# Substitutions in a minibinder against a DUF5071 protein

The target was a DUF5071 domain-containing protein from Burkholderiales. Its largely helical binding site combined a hydrophobic patch with an acidic stretch.

Target sequence: MPAAADSSRNPANAVPTDKHDLLGAEIIVASGYPAVHAQLPALLVWMQDINWPVARVLAPFLAGIGAPLADHVRTILASDDPIWTYNVLAYLVSASAPLAMAVEPQLTRLAAQPSQAERDEGVDELARQILATLSAHR

Starting binder, 76 residues: NEFAERVIRFVERFLEQLEEDDVERLDVLAEMIEALRRLIESGDVSEETRERARRAYKEARRKEVQLWFYEQRRRQ

Predicted starting complex, target first:
Amino acid sequence: MPAAADSSRNPANAVPTDKHDLLGAEIIVASGYPAVHAQLPALLVWMQDINWPVARVLAPFLAGIGAPLADHVRTILASDDPIWTYNVLAYLVSASAPLAMAVEPQLTRLAAQPSQAERDEGVDELARQILATLSAHR
Amino acid sequence: NEFAERVIRFVERFLEQLEEDDVERLDVLAEMIEALRRLIESGDVSEETRERARRAYKEARRKEVQLWFYEQRRRQ
């Protein structure tokens, strides 16, 4: 019985399934990290379009998590989805030095050996900017 | 091709006039970005026009990021 009483606080039930589900997004933010650790892959899907209302709420929260995002971010950077990659770099990686350091090898590949789609999206240029910022802090 | 070039020039001028605090223009900027994506993917434009559209697209994306962060700071 007690487990059922706690189900309303379960982050999995709050993960937005619609781009306008701001209540779900706010519940995720209020739950915080690490409570939402299991939901990170699903939450990062919302970064595919930064203009989605849900993405506006989630992006600052995700940026504040930092290095624990690294495994999931690496997967996205390898996904051959340059728009999703750009958004994750621009809004999450660039906003968190610990995360940028954790994915520095992937930034180096994007800067040095970008695909044509990555060049067309400007992912290579953005990766170079982030790397330059990391170098300035060292 | 002439229509595409007029759209690109319009976006280029819009970007030149866009100030770093023009957060009210984010929705319009997002629409221009989508229009440029459609032009870039079109089979009806020359490679020269497509490359010009790509340059405008990348500049528009950079401005979008700048405005988004400005809006986030203002909302705090």

All structures and binding outcomes here were computed, not measured.

The binder engaged mainly through helix 3. Its Arg54, Tyr57, Lys58, Arg61 and Arg62 faced the acidic stretch, formed by target Asp120, Glu121 and Glu125. Further along, binder Val65, Trp68 and Phe69 covered the patch around target Tyr91. Below, target residues are labelled as such, and all others belong to the binder. Each variant was built from and compared with the incumbent, the best design up to that point.

## 1. p.Arg54Tyr and p.Arg61Asn

Arg54 formed a salt bridge with target Asp120, while Arg61 lay against target Tyr86, hydrogen-bonded to target Asn87 and paired with target Glu121. The variant ranked far worse than the starting design. No reliable binding pose emerged, but removing positive charge opposite the acidic stretch was a plausible cause.

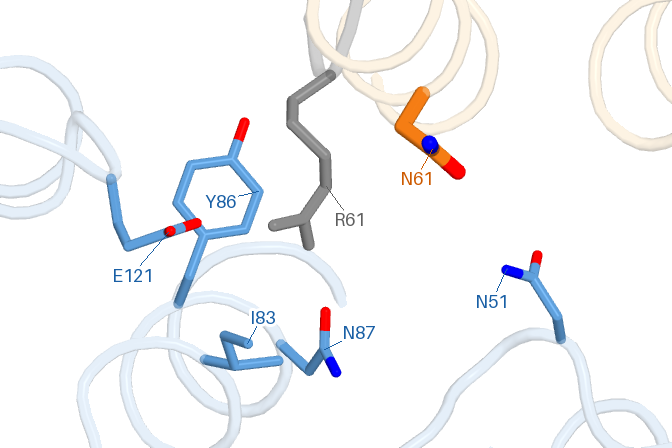
Binder p.Arg61Asn, old side chain in gray and new in orange, with target residues including Tyr86, Asn87 and Glu121 in blue. These views use one predicted model apiece and draw its polar contacts as dashes; the discussion ignores those that don't recur across predictions.

## 2. p.Leu26Trp, p.Met32His and p.Trp68Phe

Leu26 and Met32, in helix 2, had no lasting target contact; Trp68 covered target Ile50, Ala59, Pro60 and Tyr91. Computed binding went up, and this variant became the incumbent. Trp26 reached target Arg56, while His32 stayed clear. Phe68 kept the former contacts except target Ile50, and Gln72 settled against target Pro60. The larger ring at 26 may have extended the interface, although its effect was not isolated.

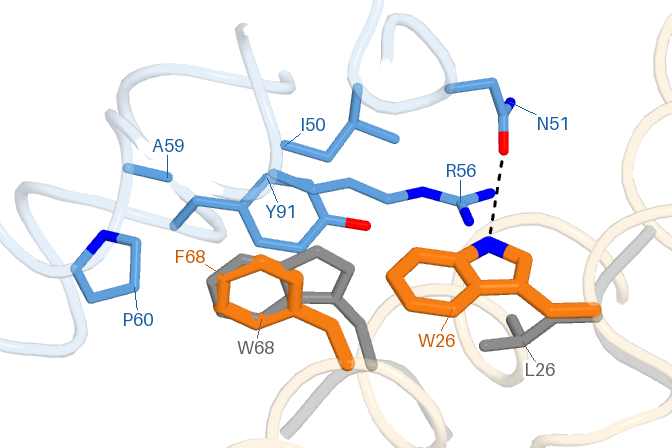
Binder p.Trp68Phe and p.Leu26Trp with target Ile50, Arg56, Pro60 and Tyr91.

## 3. p.Glu41Arg and p.Glu64Gln

Glu41 in helix 2 had no regular partner, whereas Glu64 touched target Ile50 and hydrogen-bonded to target Asn51. The variant scored above the incumbent and replaced it. Gln64 kept the hydrogen bond, Arg41 grazed target Ile83, and Trp26 gained target Ile50. Salt bridges from Asp27 to target Arg56 and from Arg62 to target Glu125 were lost, and Glu34 approached the like-charged target Asp49. The contact changes were mixed, but a more positive binder may have suited the acidic site.

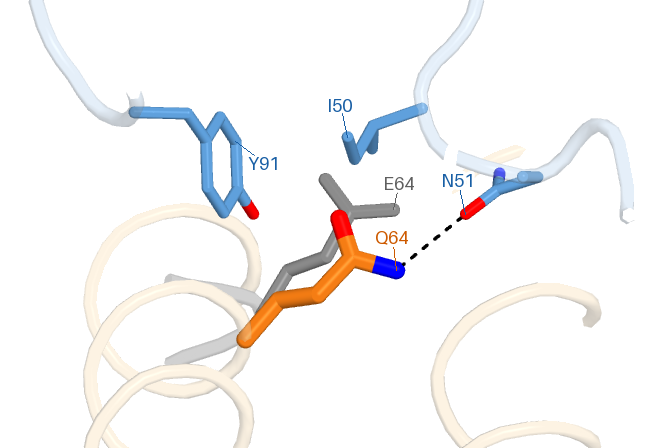
Binder p.Glu64Gln with target Ile50, Asn51 and Tyr91.

## 4. p.Glu34Asp, p.Arg54Lys, p.Tyr57Trp and p.Phe69Ala

Glu34 sat near target Asp49, Arg54 touched target Asp120, Tyr57 hydrogen-bonded to target Glu121, and Phe69 rested on target Tyr91 and Ala95. Together, the substitutions were expected to reduce affinity. Asp34, Lys54 and Ala69 made no sustained contact, and Trp57 met target Glu121 without a hydrogen bond. Lost packing and the missing hydroxyl probably outweighed gains elsewhere, including a salt bridge from Arg37 to target Glu121.

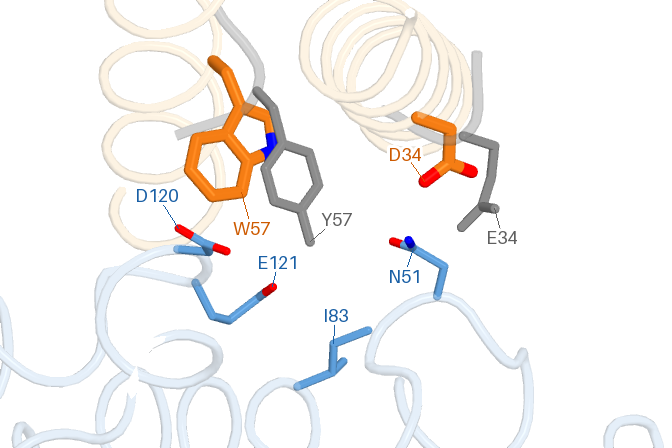
Binder p.Tyr57Trp and p.Glu34Asp with target Asn51, Ile83, Asp120 and Glu121.

## 5. p.Glu19Gly, p.Val28Glu and p.Leu39Ile

Glu19 lay in a loop, and Val28 and Leu39 in helix 2, none consistently touching the target. The variant ranked about level with the incumbent, which was retained. The new residues also stayed off the interface, which likely explained the neutral result.

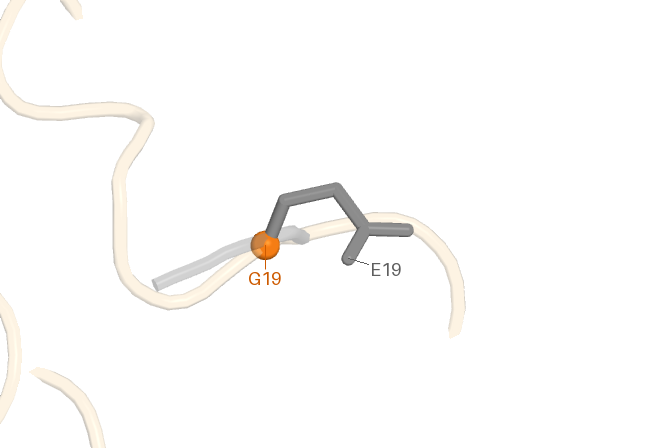
Binder p.Glu19Gly, with no target residue near enough to draw.

## 6. p.Gln64His, p.Phe68His and p.Phe69Ile

Gln64 hydrogen-bonded to target Asn51, and the phenylalanines together covered target Ala59, Pro60, Tyr91 and Ala95. Computed binding went down sharply. His64 made only glancing contacts, His68 lost target Ala59, and Ile69 disengaged. A smaller, more polar ring and a branched aliphatic chain probably covered the hydrophobic patch poorly, compounding the loss of the hydrogen bond.

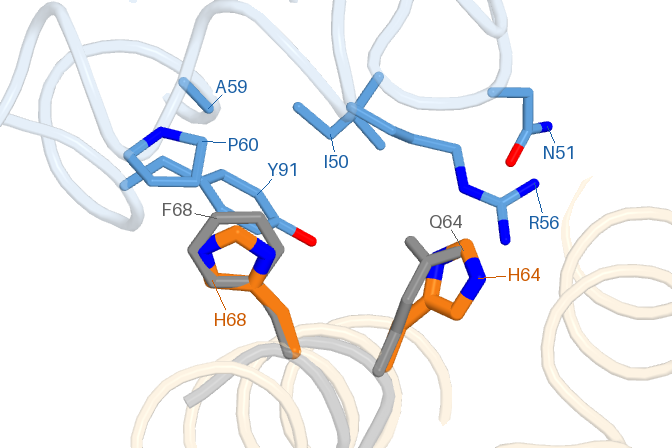
Binder p.Phe68His and p.Gln64His with target Asn51, Ala59, Pro60 and Tyr91.

## 7. p.Gln64Glu, p.Val65Ala and p.Phe68Trp

This variant restored the starting residues at 64, beside target Asn51, and at 68, on the hydrophobic patch. It also shortened Val65, which touched target Tyr91. It scored below the incumbent. The substituted positions kept their partners, so their contacts offered little explanation. Elsewhere, some contacts were gained, but Lys58 and Arg61 lost hydrogen bonds to the target backbone. Restored negative charge or alanine's smaller surface may have contributed.

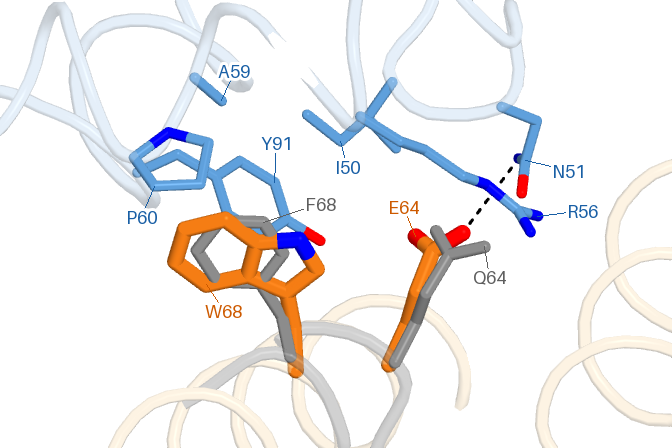
Binder p.Phe68Trp and p.Gln64Glu with target Asn51, Ala59, Pro60 and Tyr91.

## 8. p.Arg37Val, p.Lys58Tyr and p.Phe69Met

Arg37 in helix 2 leaned on target Ile83, and Phe69 on target Tyr91 and Ala95. Lys58 bonded to the backbone of target Arg119, touched target Asp120 and paired with target Glu125. A large reduction in affinity was expected. Val37 lost contact and Met69 only brushed the patch. Tyr58 lay against target Gly122 and Glu125 but could not form a salt bridge. Weakening the charged and hydrophobic regions together probably explained the size of the drop.

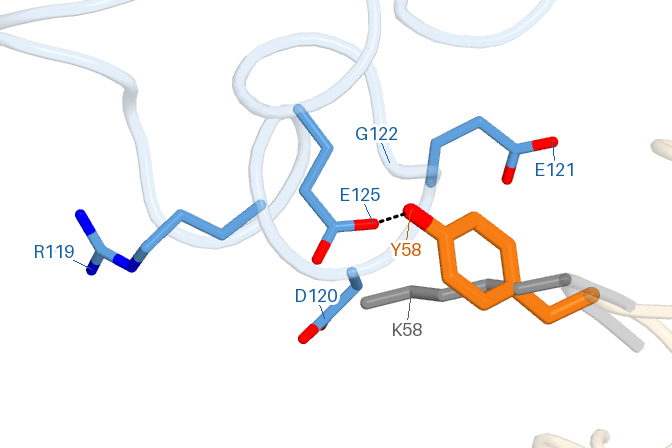
Binder p.Lys58Tyr with target Arg119, Asp120, Gly122 and Glu125.

## 9. p.Trp26His, p.Lys58Thr and p.Val65Phe

Trp26 contacted target Ile50 and Arg56, Lys58 engaged the acidic stretch, and Val65 met target Tyr91. The variant scored far below the incumbent. It could not be placed reliably on the target, leaving the cause uncertain. A smaller ring at 26, lost charge at 58 and crowding at 65 were all candidates.

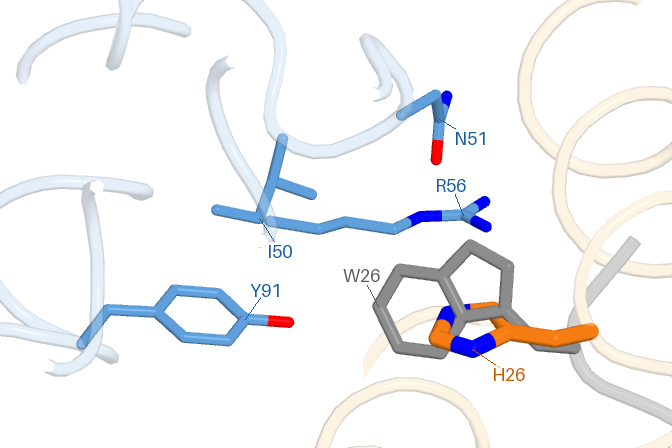
Binder p.Trp26His with target Ile50, Asn51, Arg56 and Tyr91.

## 10. p.Asp21Glu, p.Val45Ile, p.Arg55Glu and p.Phe68Tyr

Loop residues Asp21 and Val45 and helix 3 residue Arg55 lacked stable contacts; Phe68 sat on target Ala59, Pro60 and Tyr91. The variant ranked better, and all four substitutions were carried forward. Tyr68 kept the same partners, and the other new residues remained unengaged. Trp26 gained a hydrogen bond to target Asn51, Arg62 regained its salt bridge with target Glu125, and Glu34 no longer sat near target Asp49. These indirect changes may have outweighed losses at Ala30 and Lys58, but no single substitution could be credited.

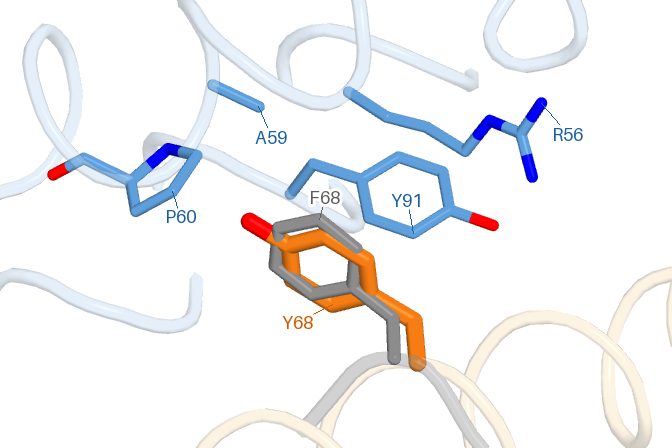
Binder p.Phe68Tyr with target Arg56, Ala59, Pro60 and Tyr91.

## 11. p.Arg37Gln, p.Arg54Tyr and p.Tyr68Phe

Arg37 skimmed target Ile83 and Glu121, Arg54 formed a salt bridge with target Asp120, and Tyr68 occupied the hydrophobic patch. Relative to the new incumbent, computed binding went down. Gln37 still grazed target Ile83 and Phe68 kept its packing, but Tyr54 touched target Asp120 without charge pairing. That loss was a likely contributor, as was the disappearance of the hydrogen bond from Trp26 to target Asn51.

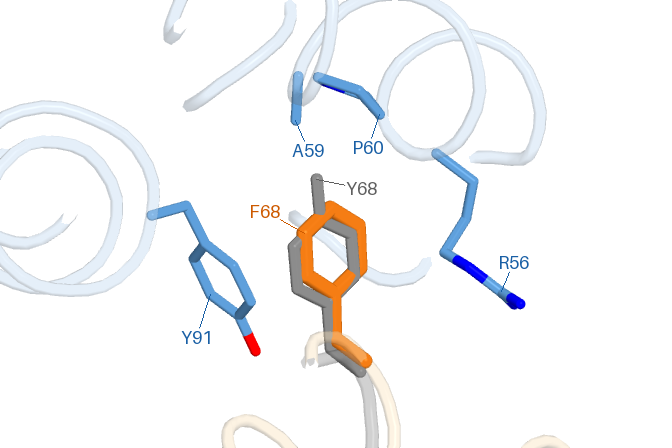
Binder p.Tyr68Phe with target Arg56, Ala59, Pro60 and Tyr91.

## 12. p.Arg61Met and p.Phe69Met

Arg61 lay along target Tyr86 and paired with target Glu121, while Phe69 contacted target Tyr91 and Ala95. The double methionine variant ranked worse. Met61 preserved the packing but not the salt bridge, and Met69 only skimmed target Ala90 and Ser94. Methionine's flexible, neutral chain apparently reproduced neither the charge nor the broad ring surface, though the two costs could not be separated.

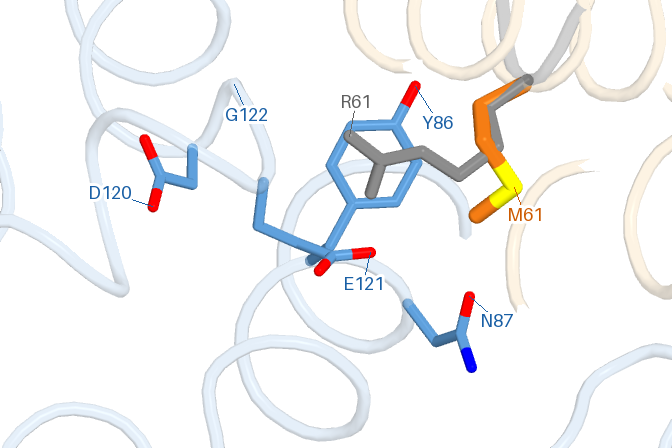
Binder p.Arg61Met with target Tyr86, Asn87 and Glu121.

## 13. p.Gln64Leu and p.Tyr68His

Gln64 hydrogen-bonded to target Asn51, and Tyr68 spanned target Ala59, Pro60 and Tyr91. This pair of substitutions was expected to reduce affinity. Leu64, whose side chain cannot hydrogen-bond, made only faint contacts, and His68 again failed to reach target Ala59. Trp26 also lost its bond to target Asn51. Poorer polar pairing and reduced coverage of the patch were the likely causes.

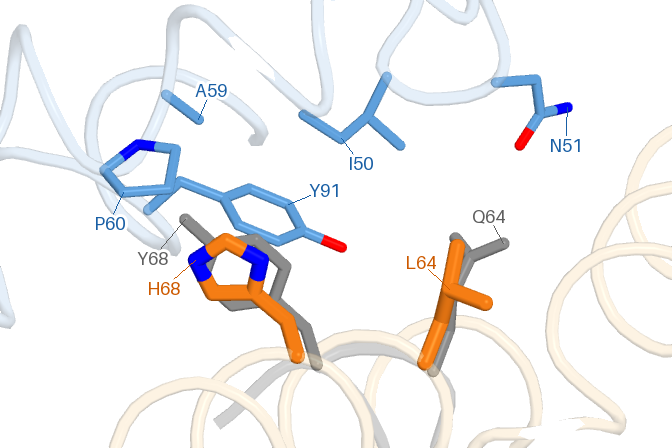
Binder p.Tyr68His and p.Gln64Leu with target Asn51, Ala59, Pro60 and Tyr91.

## 14. p.Ala30Glu, p.Glu55Arg and p.Tyr57Arg

Ala30 in helix 2 lightly touched target Asn51, Glu55 had no target partner, and Tyr57 both rested on and hydrogen-bonded to target Glu121. The variant scored below the incumbent. Glu30 bonded to target Asn51, but Gln64 no longer did. Likewise, Arg57 formed a salt bridge with target Glu121 while Arg62 lost its own with target Glu125, and Tyr68 left target Ala59. The new polar contacts seemed to come at the expense of existing ones.

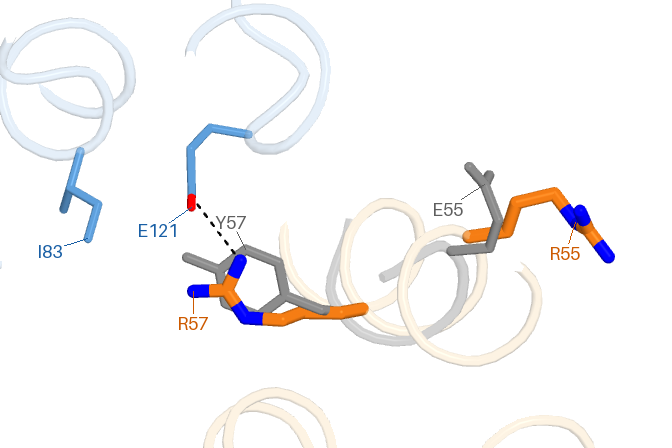
Binder p.Tyr57Arg and p.Glu55Arg with target Ile83 and Glu121.

## 15. p.Trp26Ser, p.Arg61Lys and p.Val65Ala

Trp26 engaged target Ile50, Asn51 and Arg56, Arg61 met target Tyr86 and Glu121, and Val65 touched target Tyr91. Computed binding fell. Lys61 retained the packing and salt bridge, and Ala65 stayed on target Tyr91, adding a backbone hydrogen bond. Ser26 offered only a hydrogen bond to target Arg56, and Tyr68 lost target Ala59. With charge conserved, reduced nonpolar surface was the more plausible explanation.

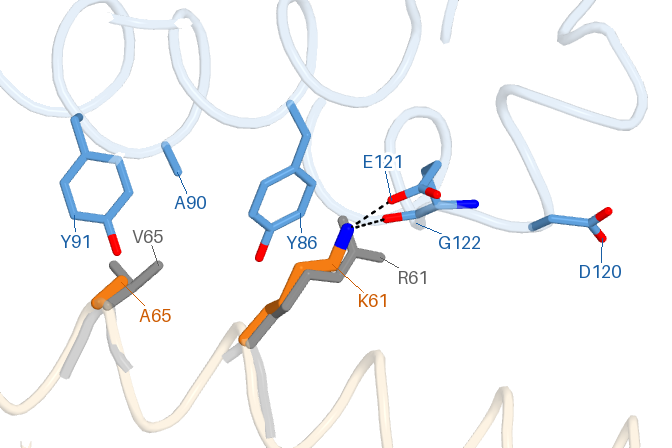
Binder p.Arg61Lys and p.Val65Ala with target Tyr86, Tyr91 and Glu121.

## 16. p.Arg62Pro and p.Tyr68His

Arg62 paired with target Glu125, and Tyr68 covered target Ala59, Pro60 and Tyr91. The resulting design ranked worse. Pro62 gave up the salt bridge and merely grazed target Tyr86, while His68 once more missed target Ala59. Beyond these probable costs, proline lacks a backbone amide hydrogen and may have distorted helix 3.

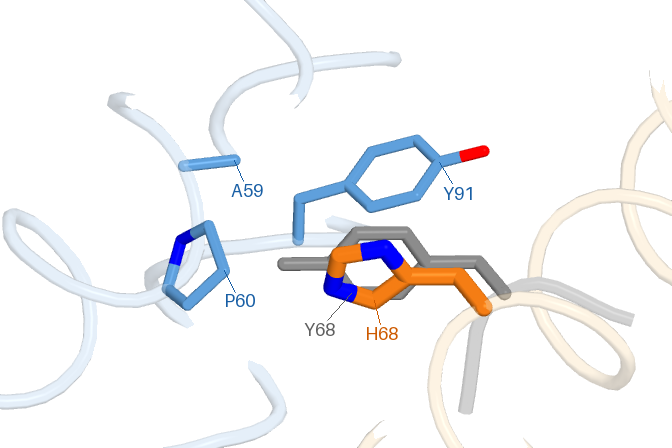
Binder p.Tyr68His with target Ala59, Pro60 and Tyr91.

## 17. p.Arg54Glu, p.Arg61Gln, p.Gln64Arg and p.Gln72Met

Arg54 and Arg61 formed salt bridges with target Asp120 and Glu121, respectively; Gln64 bonded to target Asn51, and Gln72 touched target Pro60. The combination scored below the incumbent. Glu54 placed a like charge beside target Asp120, and Gln61 exchanged the salt bridge for a hydrogen bond. Arg64 lay on target Ile50 without bonding to target Asn51, while Met72 stayed on target Pro60. A poorer charge match with the acidic stretch probably contributed.

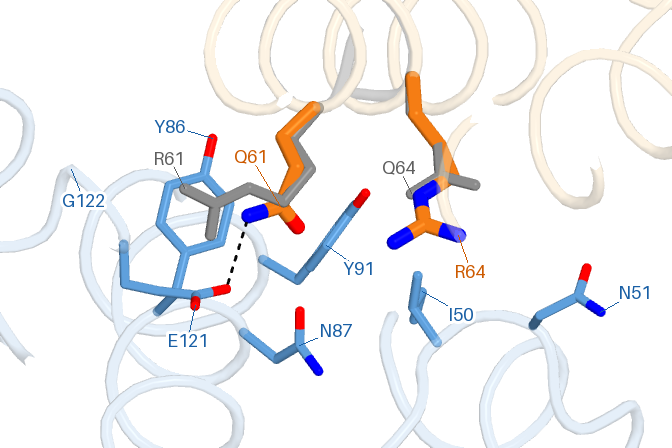
Binder p.Arg61Gln and p.Gln64Arg with target Ile50, Asn51, Tyr86 and Glu121.

## Best design and predicted preferences

Variant 10 was the best design overall. It ranked far better than the start, had a confidently predicted interface, and carried the substitutions of variants 2, 3 and 10.

Final sequence: NEFAERVIRFVERFLEQLEEEDVERWDVLAEHIEALRRLIRSGDISEETRERAREAYKEARRKQVQLYFYEQRRRQ

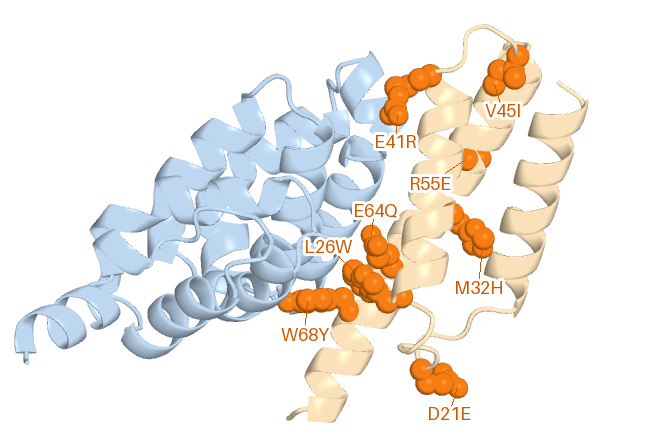
The final complex, with the target in pale blue, the binder in pale orange and side chains that differ from the start as orange spheres.

Because every variant combined substitutions, the preferences at individual positions remained inferences. Opposite target Asp120, Glu121 and Glu125, the predictions favored long, positive side chains at binder positions 54, 58, 61 and 62, together with a hydrogen-bonding tyrosine at 57. On the hydrophobic patch around target Tyr91, they favored valine at 65, tyrosine or phenylalanine at 68, and phenylalanine at 69. Near target Ile50, Asn51 and Arg56, they favored a large tryptophan ring at 26 and a neutral, hydrogen-bonding glutamine at 64.

The predictions disfavored variants that neutralized or reversed the positive charges facing the acidic stretch, shrank Trp26, put histidine at 68, removed the ring at 69 or introduced proline into helix 3. They favored keeping charge pairing and aromatic packing intact together.